# Reading a Minibinder Interface on an HMA Domain

## The surface and its problem

The target was an HMA domain-containing protein from Pseudomonadota, a small fold whose family is best known for binding metal ions through paired cysteines. The binder was a 92-residue minibinder. Both structures and outcomes here were computed: the direction of every change in binding is a prediction, and none was checked at the bench.

Target sequence: MITFHVNDMTCGHCAGLINKALKAIDDESKVTVDLERRLVSVVSTQSTIEDIRDAIAEAGYTPTSVEL

Starting binder sequence: SRYFSRFFNLMNELDLSDDVMDLLYKPMDEIGKRIRAIEGTSNAVELFREIDEKEIKPVLESALKEIDDEEEKEKLKEAFSEFAKEVLEILQ

Predicted starting complex, target first:
């Protein structure tokens, strides 16, 4: 499971655009969101961390990695 | 809000299509804000029943009219039913 902080994901429409972008690169990915924490979590077997980050960026949002 | 996030995640857990999900982001984001506004009030459950009748059910009925696939209609009904159950558990 890969998690990004997306500070500019401020509303449901934002989450929807990010979800659509992630499903476009891997339609079998599992996407969850937490709007209060501005987190996007993805489980994918076909996409790299960089693929996922790039998809969120292409959607117009600013992904940063969550520190462990 | 936590309510929108839960509804969004339910739609994905049930594999609802992007086209159906697109219909629901805006109205359910607004409904989530209204549910958040009634949290902690003494009659939150009764107020939620009013939101459910006057706003949530019409959103479901409107979305069902746009769907041709009977299996996807059932998934959407399940998402709304589970959402209402989870909201009530939070508000009680």
């Amino acid at each position: 499971m890969i998690t990004f902080h997306v500070n500019d994901m401020t509303c449901g429409h934002c989450a929807g655009l990010i979800n659509k972008a992630l499903k476009a690169i891997d339609d079998e990915s599992k996407v969850t969101v937490d709007l209060e924490r501005r987190l996007v979590s993805v489980v994918s077997t076909q996409s790299t961390i960089e693929d996922i980050r790039d998809a969120i960026a292409e959607a117009g949002y600013t992904p940063t990695s969550v520190e462990l | 809000s936590r309510y929108f996030s839960r509804f969004f995640n339910l739609m994905n857990e049930l594999d609802l299509s992007d086209d159906v999900m697109d219909l629901l982001y805006k109205p359910m984001d607004e409904i989530g804000k209204r549910i958040r506004a009634i949290e902690g009030t003494s009659n939150a459950v009764e107020l939620f029943r009013e939101i459910d009748e006057k706003e949530i059910k019409p959103v479901l009925e409107s979305a069902l009219k746009e769907i041709d696939d009977e299996e996807e209609k059932e998934k959407l009904k399940e998402a709304f039913s589970e959402f209402a159950k989870e909201v009530l558990e939070i508000l009680q």

The site posed an awkward chemical problem. Its helical part offered Gly12, Ala15 and Gly16, which are small and give a side chain little to grip, although they leave room for close approach. Around them stood polar or charged residues: His13, Asn19, Lys20 and Lys23. Beside the helix ran a strand, Val31 to Asp34, and then a loop with greasy Leu35 next to acidic Glu36. A binder therefore had to cover small and greasy patches while satisfying polar groups, including exposed backbone.

The starting design met this with two helices. On its helix 1, Phe8 lay against the target's Ala15, Asn19 and Val33, while the Asn9 side chain hydrogen-bonded to the backbone of Val33. On its helix 2, Asp22 formed a salt bridge with the target's Lys20, Tyr25 rested on Gly16, and the Asp29 side chain hydrogen-bonded to the backbone of Gly12.

## Around the Gly12 and Leu35 loops

The first round combined F8Y on helix 1 with G32R on helix 2. Predicted binding was improved, and the pair became the current lead. Phe8 had touched the target's Ala15, Asn19 and Val33; in a shifted pose, Tyr8 met Gly12 and Leu35 instead. Gly32 had made no steady contact, whereas Arg32 reached Leu35, probably because it had a long side chain where glycine has none. The binder's Arg2 and Phe4 gave up contacts in the same shift. With two replacements made together, neither could be given the credit.

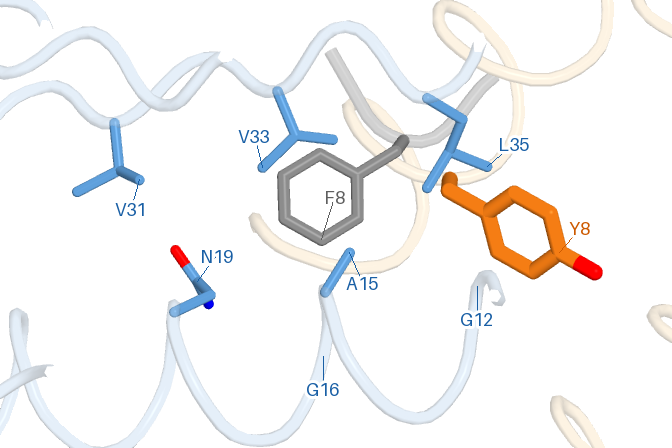
Close-up of F8Y with the target's Gly12, Ala15, Gly16, Asn19, Val31, Val33 and Leu35; the old side chain is gray, the new one orange and the target blue. Only one of the repeated predictions is pictured each time, with dashes for its possible hydrogen bonds; the description keeps to bonds found in a majority of the models.

The next round tried D29N + R32L, both on helix 2. A large predicted loss followed, so the lead stood. In the lead, the Asp29 side chain hydrogen-bonded to the backbone of the target's Gly12 and His13 and also lay against Cys11 and Gly12, while Arg32 covered Leu35. The model could not place the new version reliably, so its contacts could not be read. Both replacements removed a charge, which may have mattered, but the round could not say which one did the damage.

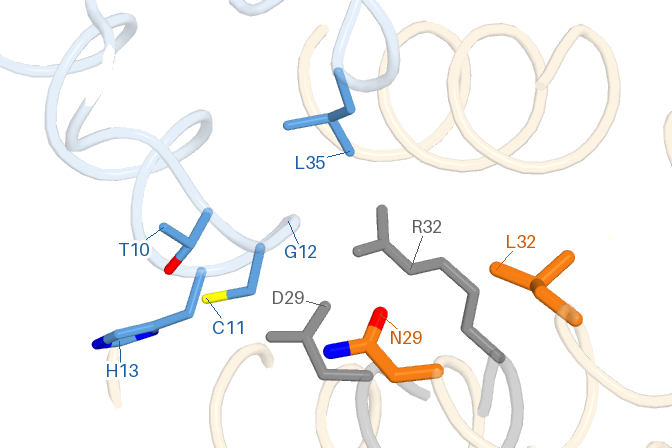
Close-up of D29N and R32L with the target's Thr10, Cys11, Gly12, His13 and Leu35.

K26Q came next, also on helix 2. It was expected to reduce affinity greatly and was set aside. This result was harder to read, because Lys26 had rested on the target's His13 and Gln26 still did. The one recorded loss was elsewhere, where the binder's Asp29 no longer lay against Gly12. That seems a small change for so large a drop, and the contacts do not fully explain it.

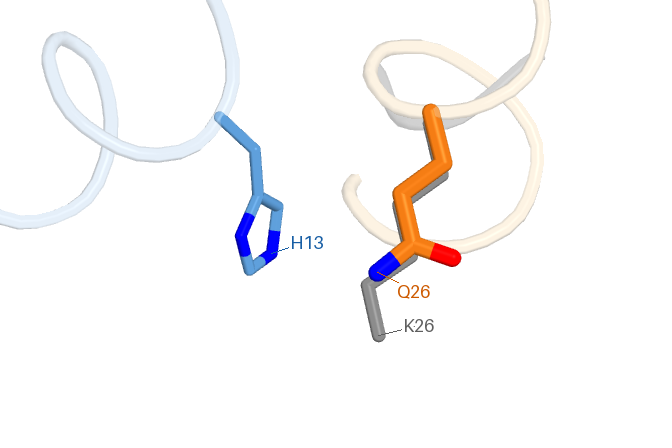
Close-up of K26Q with the target's His13.

Then R32D put an acid where the lead had a base. Predicted binding was greatly reduced, and Arg32 was kept. Arg32 had lain against the target's Leu35; Asp32 made no steady contact at all. The likely reason is size, since aspartate is much shorter than arginine. Here the replacement stood alone, so the loss belonged to position 32.

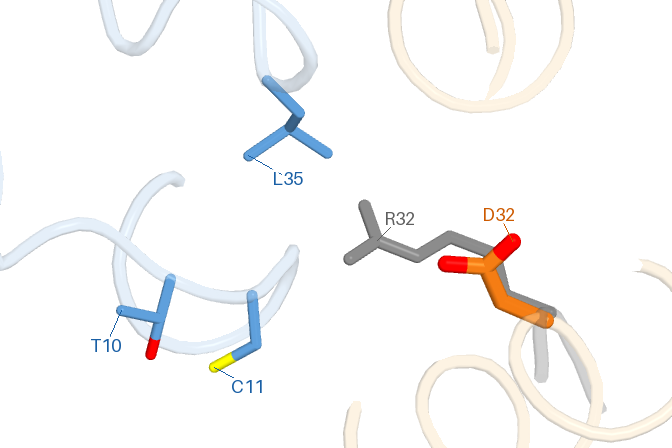
Close-up of R32D with the target's Thr10, Cys11 and Leu35.

The following round joined Y8L on helix 1 to D29N on helix 2. Again the change was expected to hurt badly, and the lead did not move. Tyr8 had covered the target's Gly12 and Leu35, and Asp29 had held the backbone of Gly12 and His13. Neither new residue could be followed, for want of a dependable pose. Leucine is greasy but lacks an aromatic ring, and asparagine is close to aspartate in size but lacks its charge. Either difference could have contributed. D29N had now appeared in two losing pairs, but never by itself.

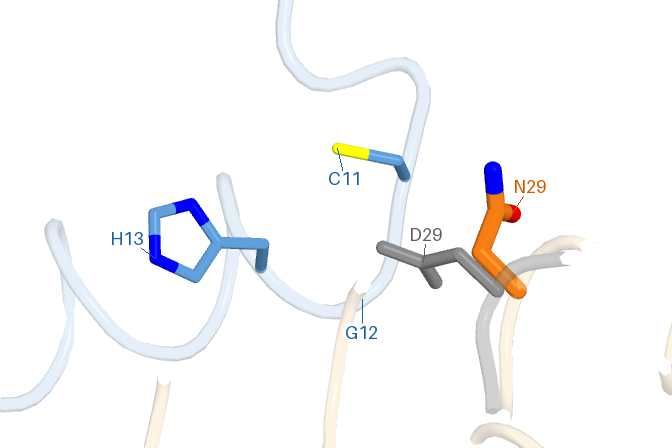
Close-up of D29N, the variant laid onto the earlier design's pose, with the target's Cys11, Gly12 and His13.

## The strand and the His13 face

N9F on helix 1 was paired with K26A on helix 2. The outcome was a large predicted loss, and both were dropped. Asn9 had touched the target's Thr32 and Val33, and its side chain had hydrogen-bonded to the backbone of Val33. Phenylalanine cannot make that hydrogen bond. Alanine, meanwhile, is much shorter than the lysine that had lain on His13. No trustworthy pose emerged, and the two effects could not be separated.

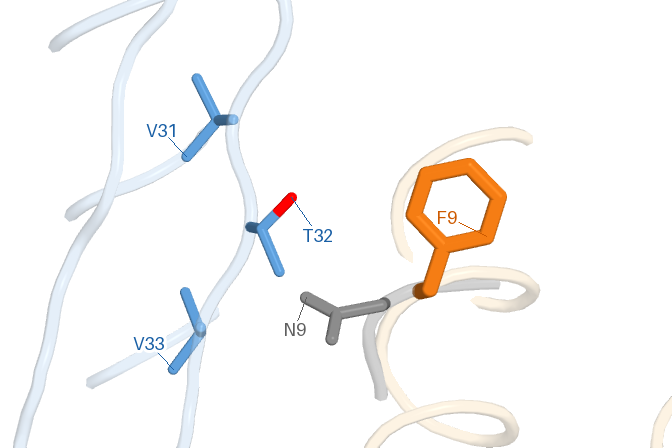
Close-up of N9F with the target's Val31, Thr32 and Val33.

Y25H changed one ring for another in the middle of helix 2. Predicted binding fell steeply, so Tyr25 remained. It had spread over the target's Gly12, His13 and Gly16. Histidine is also aromatic, but it is smaller and more polar, and so perhaps a poorer cover for those glycines. The model lost confidence in where the binder sat, which left the new contacts unknown.

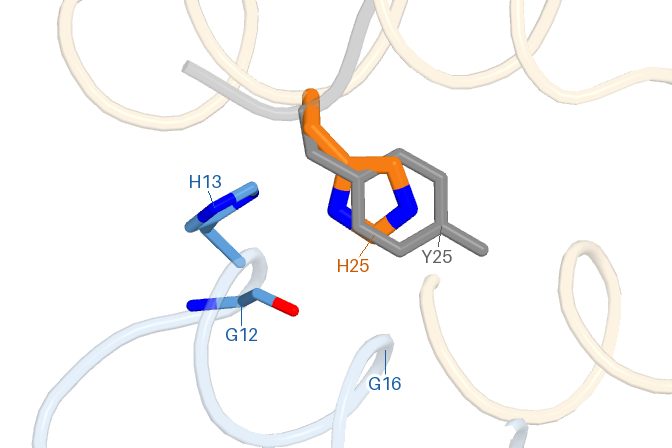
Close-up of Y25H with the target's Gly12, His13 and Gly16.

The next round returned to position 26 with K26L. This time predicted binding was much improved, and K26L joined F8Y and G32R in the current lead. Leu26 touched the target's His13, just as Lys26 had. What changed was the character of the side chain, from charged to greasy, and the likeliest reading is that this spot favors a greasy side chain. That also fits the poor showing of polar Gln26, although not why glutamine fell so far below lysine. Elsewhere, the binder's Tyr3 now lay against Leu35 and Glu36.

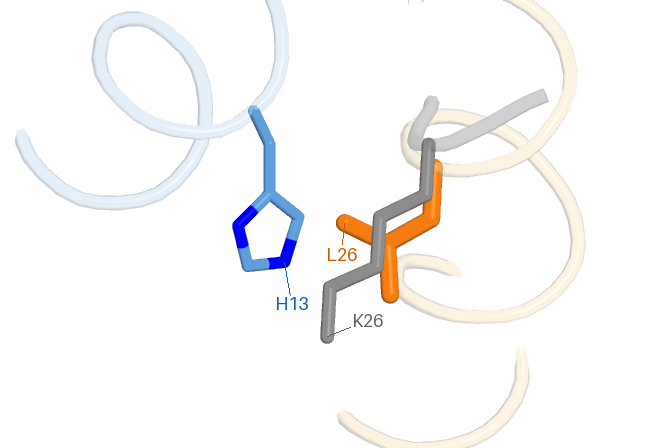
Close-up of K26L with the target's His13.

## From position 8 to the far helix

Y8D put a short acid on helix 1. It was expected to reduce affinity sharply, and Tyr8 stayed. The tyrosine had covered the target's Gly12 and Leu35. Aspartate has no ring and carries a charge, which is a poor match for a greasy leucine. No reliable pose was found for the variant. Unlike the earlier Y8L, this replacement was made alone, so the loss could be assigned to position 8.

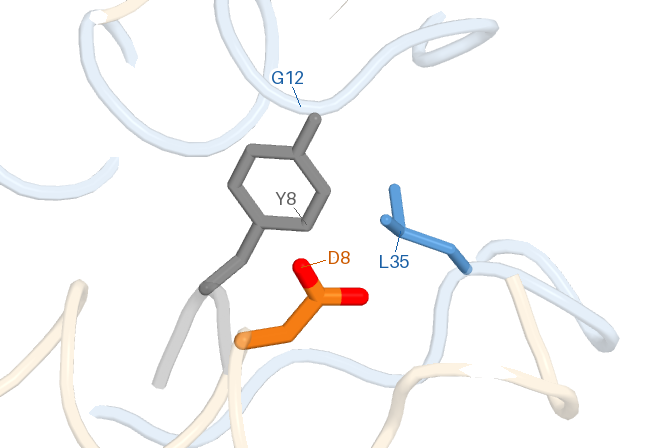
Close-up of Y8D, the variant laid onto the earlier design's pose, with the target's Gly12 and Leu35.

V59I + S62N moved to helix 3, away from the target. Predicted binding was reduced, though less drastically than in most of the losing rounds, and the lead was unchanged. Neither position touched the target before or after. The interface altered all the same: the binder's Arg32 and Arg36 gained salt bridges with Glu36, while Tyr3 lost its contacts with Leu35 and Glu36. The new salt bridges evidently did not make up the difference in the prediction. How the two distant replacements caused the rearrangement, the contacts do not show.

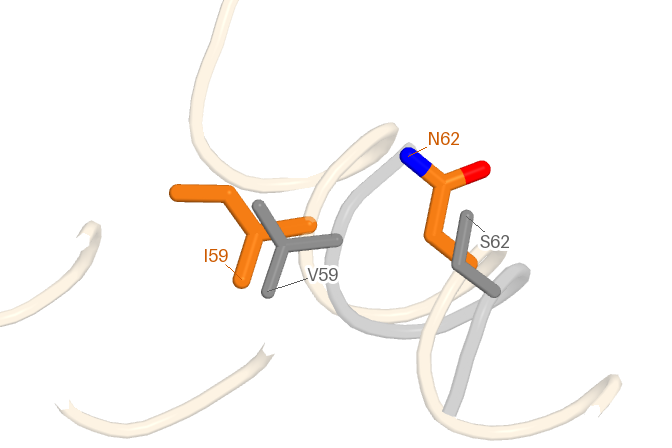
Close-up of V59I and S62N, where no target residue is close enough to be drawn.

## The target's helix and the binder's first loop

M21W enlarged a side chain at the start of helix 2. The result was a large predicted loss, and Met21 was retained. It had sat among the target's Gly16, Leu17 and Lys20. Tryptophan is greasy too, but much bulkier and more rigid, so it may simply not have fitted there. The variant's pose was too uncertain to test that idea.

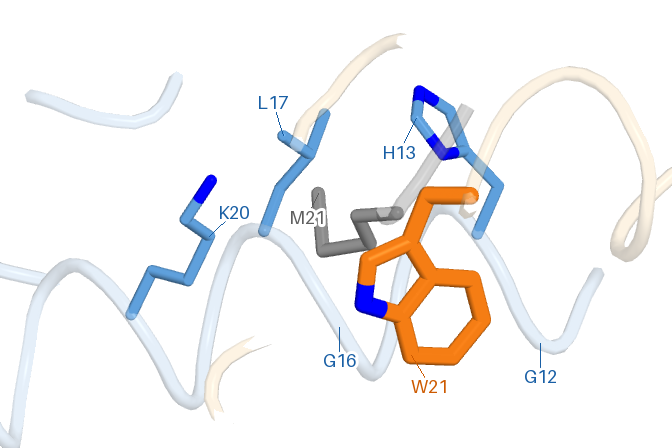
Close-up of M21W with the target's Gly12, His13, Gly16, Leu17 and Lys20.

N12E brought a longer, acidic side chain to helix 1. It was expected to hurt badly and was not carried forward. Asn12 had lain against the target's Asn19, with its backbone hydrogen-bonded to the same residue. Glutamate differs from asparagine in both length and charge, so this round alone could not say which was the trouble. Once more the binder could not be placed with confidence.

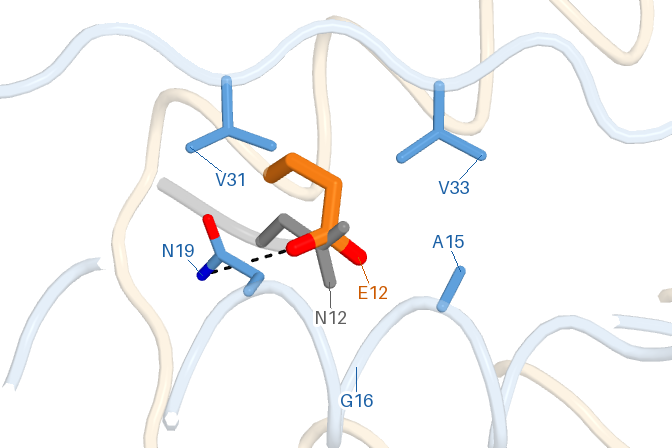
Close-up of N12E with the target's Ala15, Gly16, Asn19, Val31 and Val33.

Y3F, in the loop before helix 1, removed only a hydroxyl group. Predicted binding was essentially unchanged, and the lead kept its tyrosine. Both Tyr3 and Phe3 lay against the target's Leu35 and Glu36. The ring appeared to be enough for that contact, with the hydroxyl adding little.

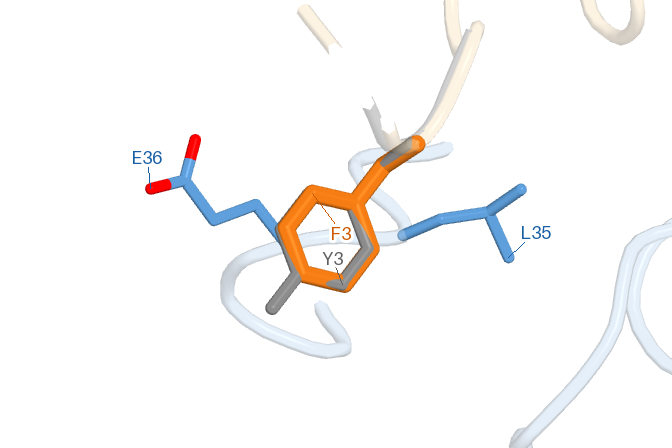
Close-up of Y3F with the target's Leu35 and Glu36.

R32G restored the starting residue at position 32, this time within the newer lead. Predicted binding dropped heavily, and Arg32 stayed. In this lead, the arginine made only light contact with the target's Thr10, Cys11 and Gly12, so the size of the drop was more than the contacts would suggest. Glycine offers no side chain to reach the target, and the model gave no firm pose. The round did show that Arg32 mattered to the predicted binding of this lead.

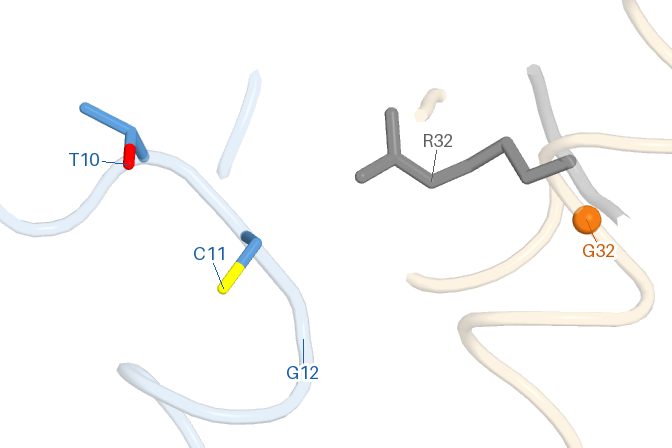
Close-up of R32G with the target's Thr10, Cys11 and Gly12.

Y3L then took the ring away from the loop. It brought a large predicted loss and was rejected. Tyr3 had touched the target's Leu35 and Glu36; Leu3 made no steady contact, and the binder's Asp29 also stopped lying against Gly12. Since Phe3 had done as well as Tyr3, the aromatic ring was probably what counted, more than greasiness alone.

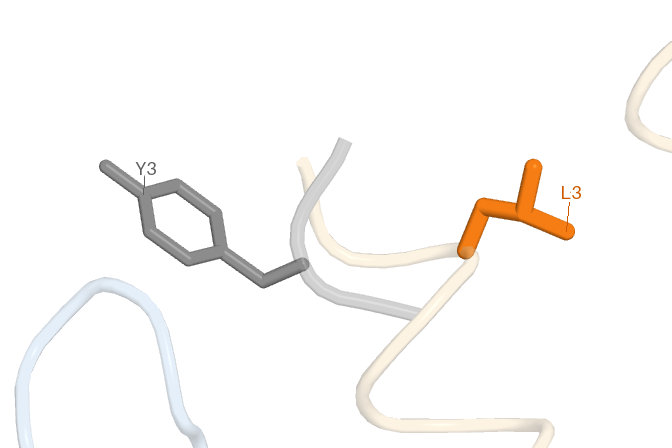
Close-up of Y3L, the old binder laid onto the new pose, where no target residue is close enough to be drawn.

N12D returned to helix 1 with an acid almost the same size as asparagine. Predicted binding was again greatly reduced, and Asn12 held its place. The lead's contacts at stake were the same two with the target's Asn19, and the variant's pose was unreliable. Because aspartate hardly differs in size, the added negative charge is the likelier culprit, which would also fit the result for N12E.

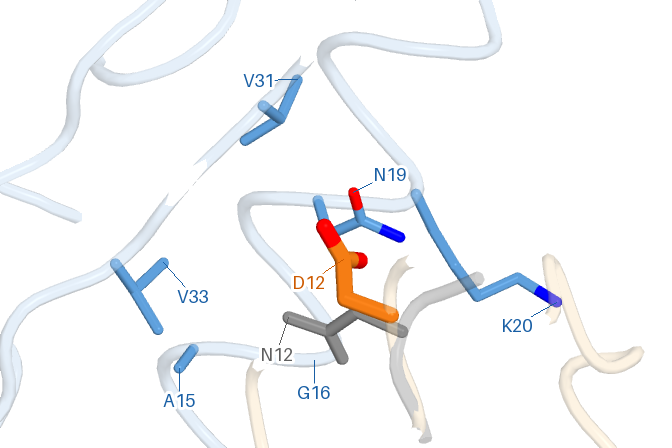
Close-up of N12D, the variant laid onto the earlier design's pose, with the target's Ala15, Gly16, Asn19, Lys20, Val31 and Val33.

## The complex as it ended

The best design was the lead set by K26L, which carried F8Y + G32R + K26L relative to the start. Its predicted binding was much improved over the starting design, and its interface was modelled with confidence.

Final binder sequence: SRYFSRFYNLMNELDLSDDVMDLLYLPMDEIRKRIRAIEGTSNAVELFREIDEKEIKPVLESALKEIDDEEEKEKLKEAFSEFAKEVLEILQ

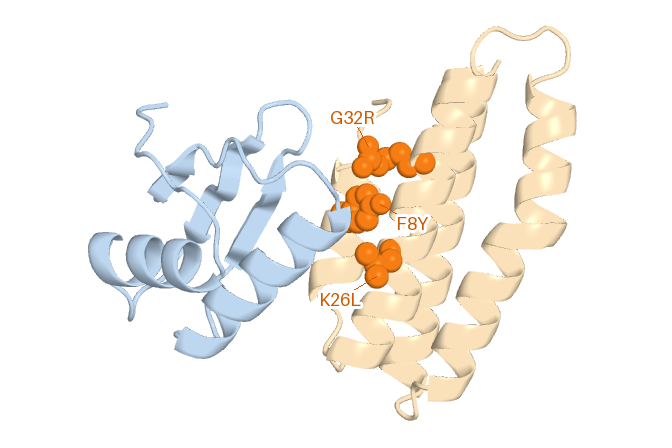
The whole final complex, with the target in pale blue, the binder in pale orange and the side chains that differ from the start as orange spheres.

## What this target wants from a binder

The predictions favored aromatic side chains over the small and greasy patches. At position 3, tyrosine and phenylalanine served equally well against the target's Leu35 and Glu36, and leucine did not. Position 8 also seemed to want a ring: aspartate failed alone, while leucine failed only alongside D29N. Whether tyrosine beats phenylalanine there was never tested separately. At position 25, tyrosine over His13 and Gly16 was favored over histidine.

Facing His13, position 26 favored greasy leucine over lysine, and lysine over glutamine. Position 21, against Gly16, Leu17 and Lys20, favored flexible methionine over bulky tryptophan, the only alternative tried.

Polar positions were just as demanding. Position 12, beside Asn19, favored neutral asparagine over either acid. Asn9, which bonds to the backbone of Val33, and Asp29, which does the same with Gly12 and His13, look worth keeping, but their replacements were tested only in company, so that advice is tentative. Position 32 favored arginine: glycine and aspartate each failed alone, and leucine failed beside D29N.

What to avoid, then, is an acid at position 8, 12 or 32, a bulkier ring at position 21, and the loss of the ring at position 3. Changes far from the target deserve care as well, since the helix 3 pair was predicted to weaken binding without touching the target at all.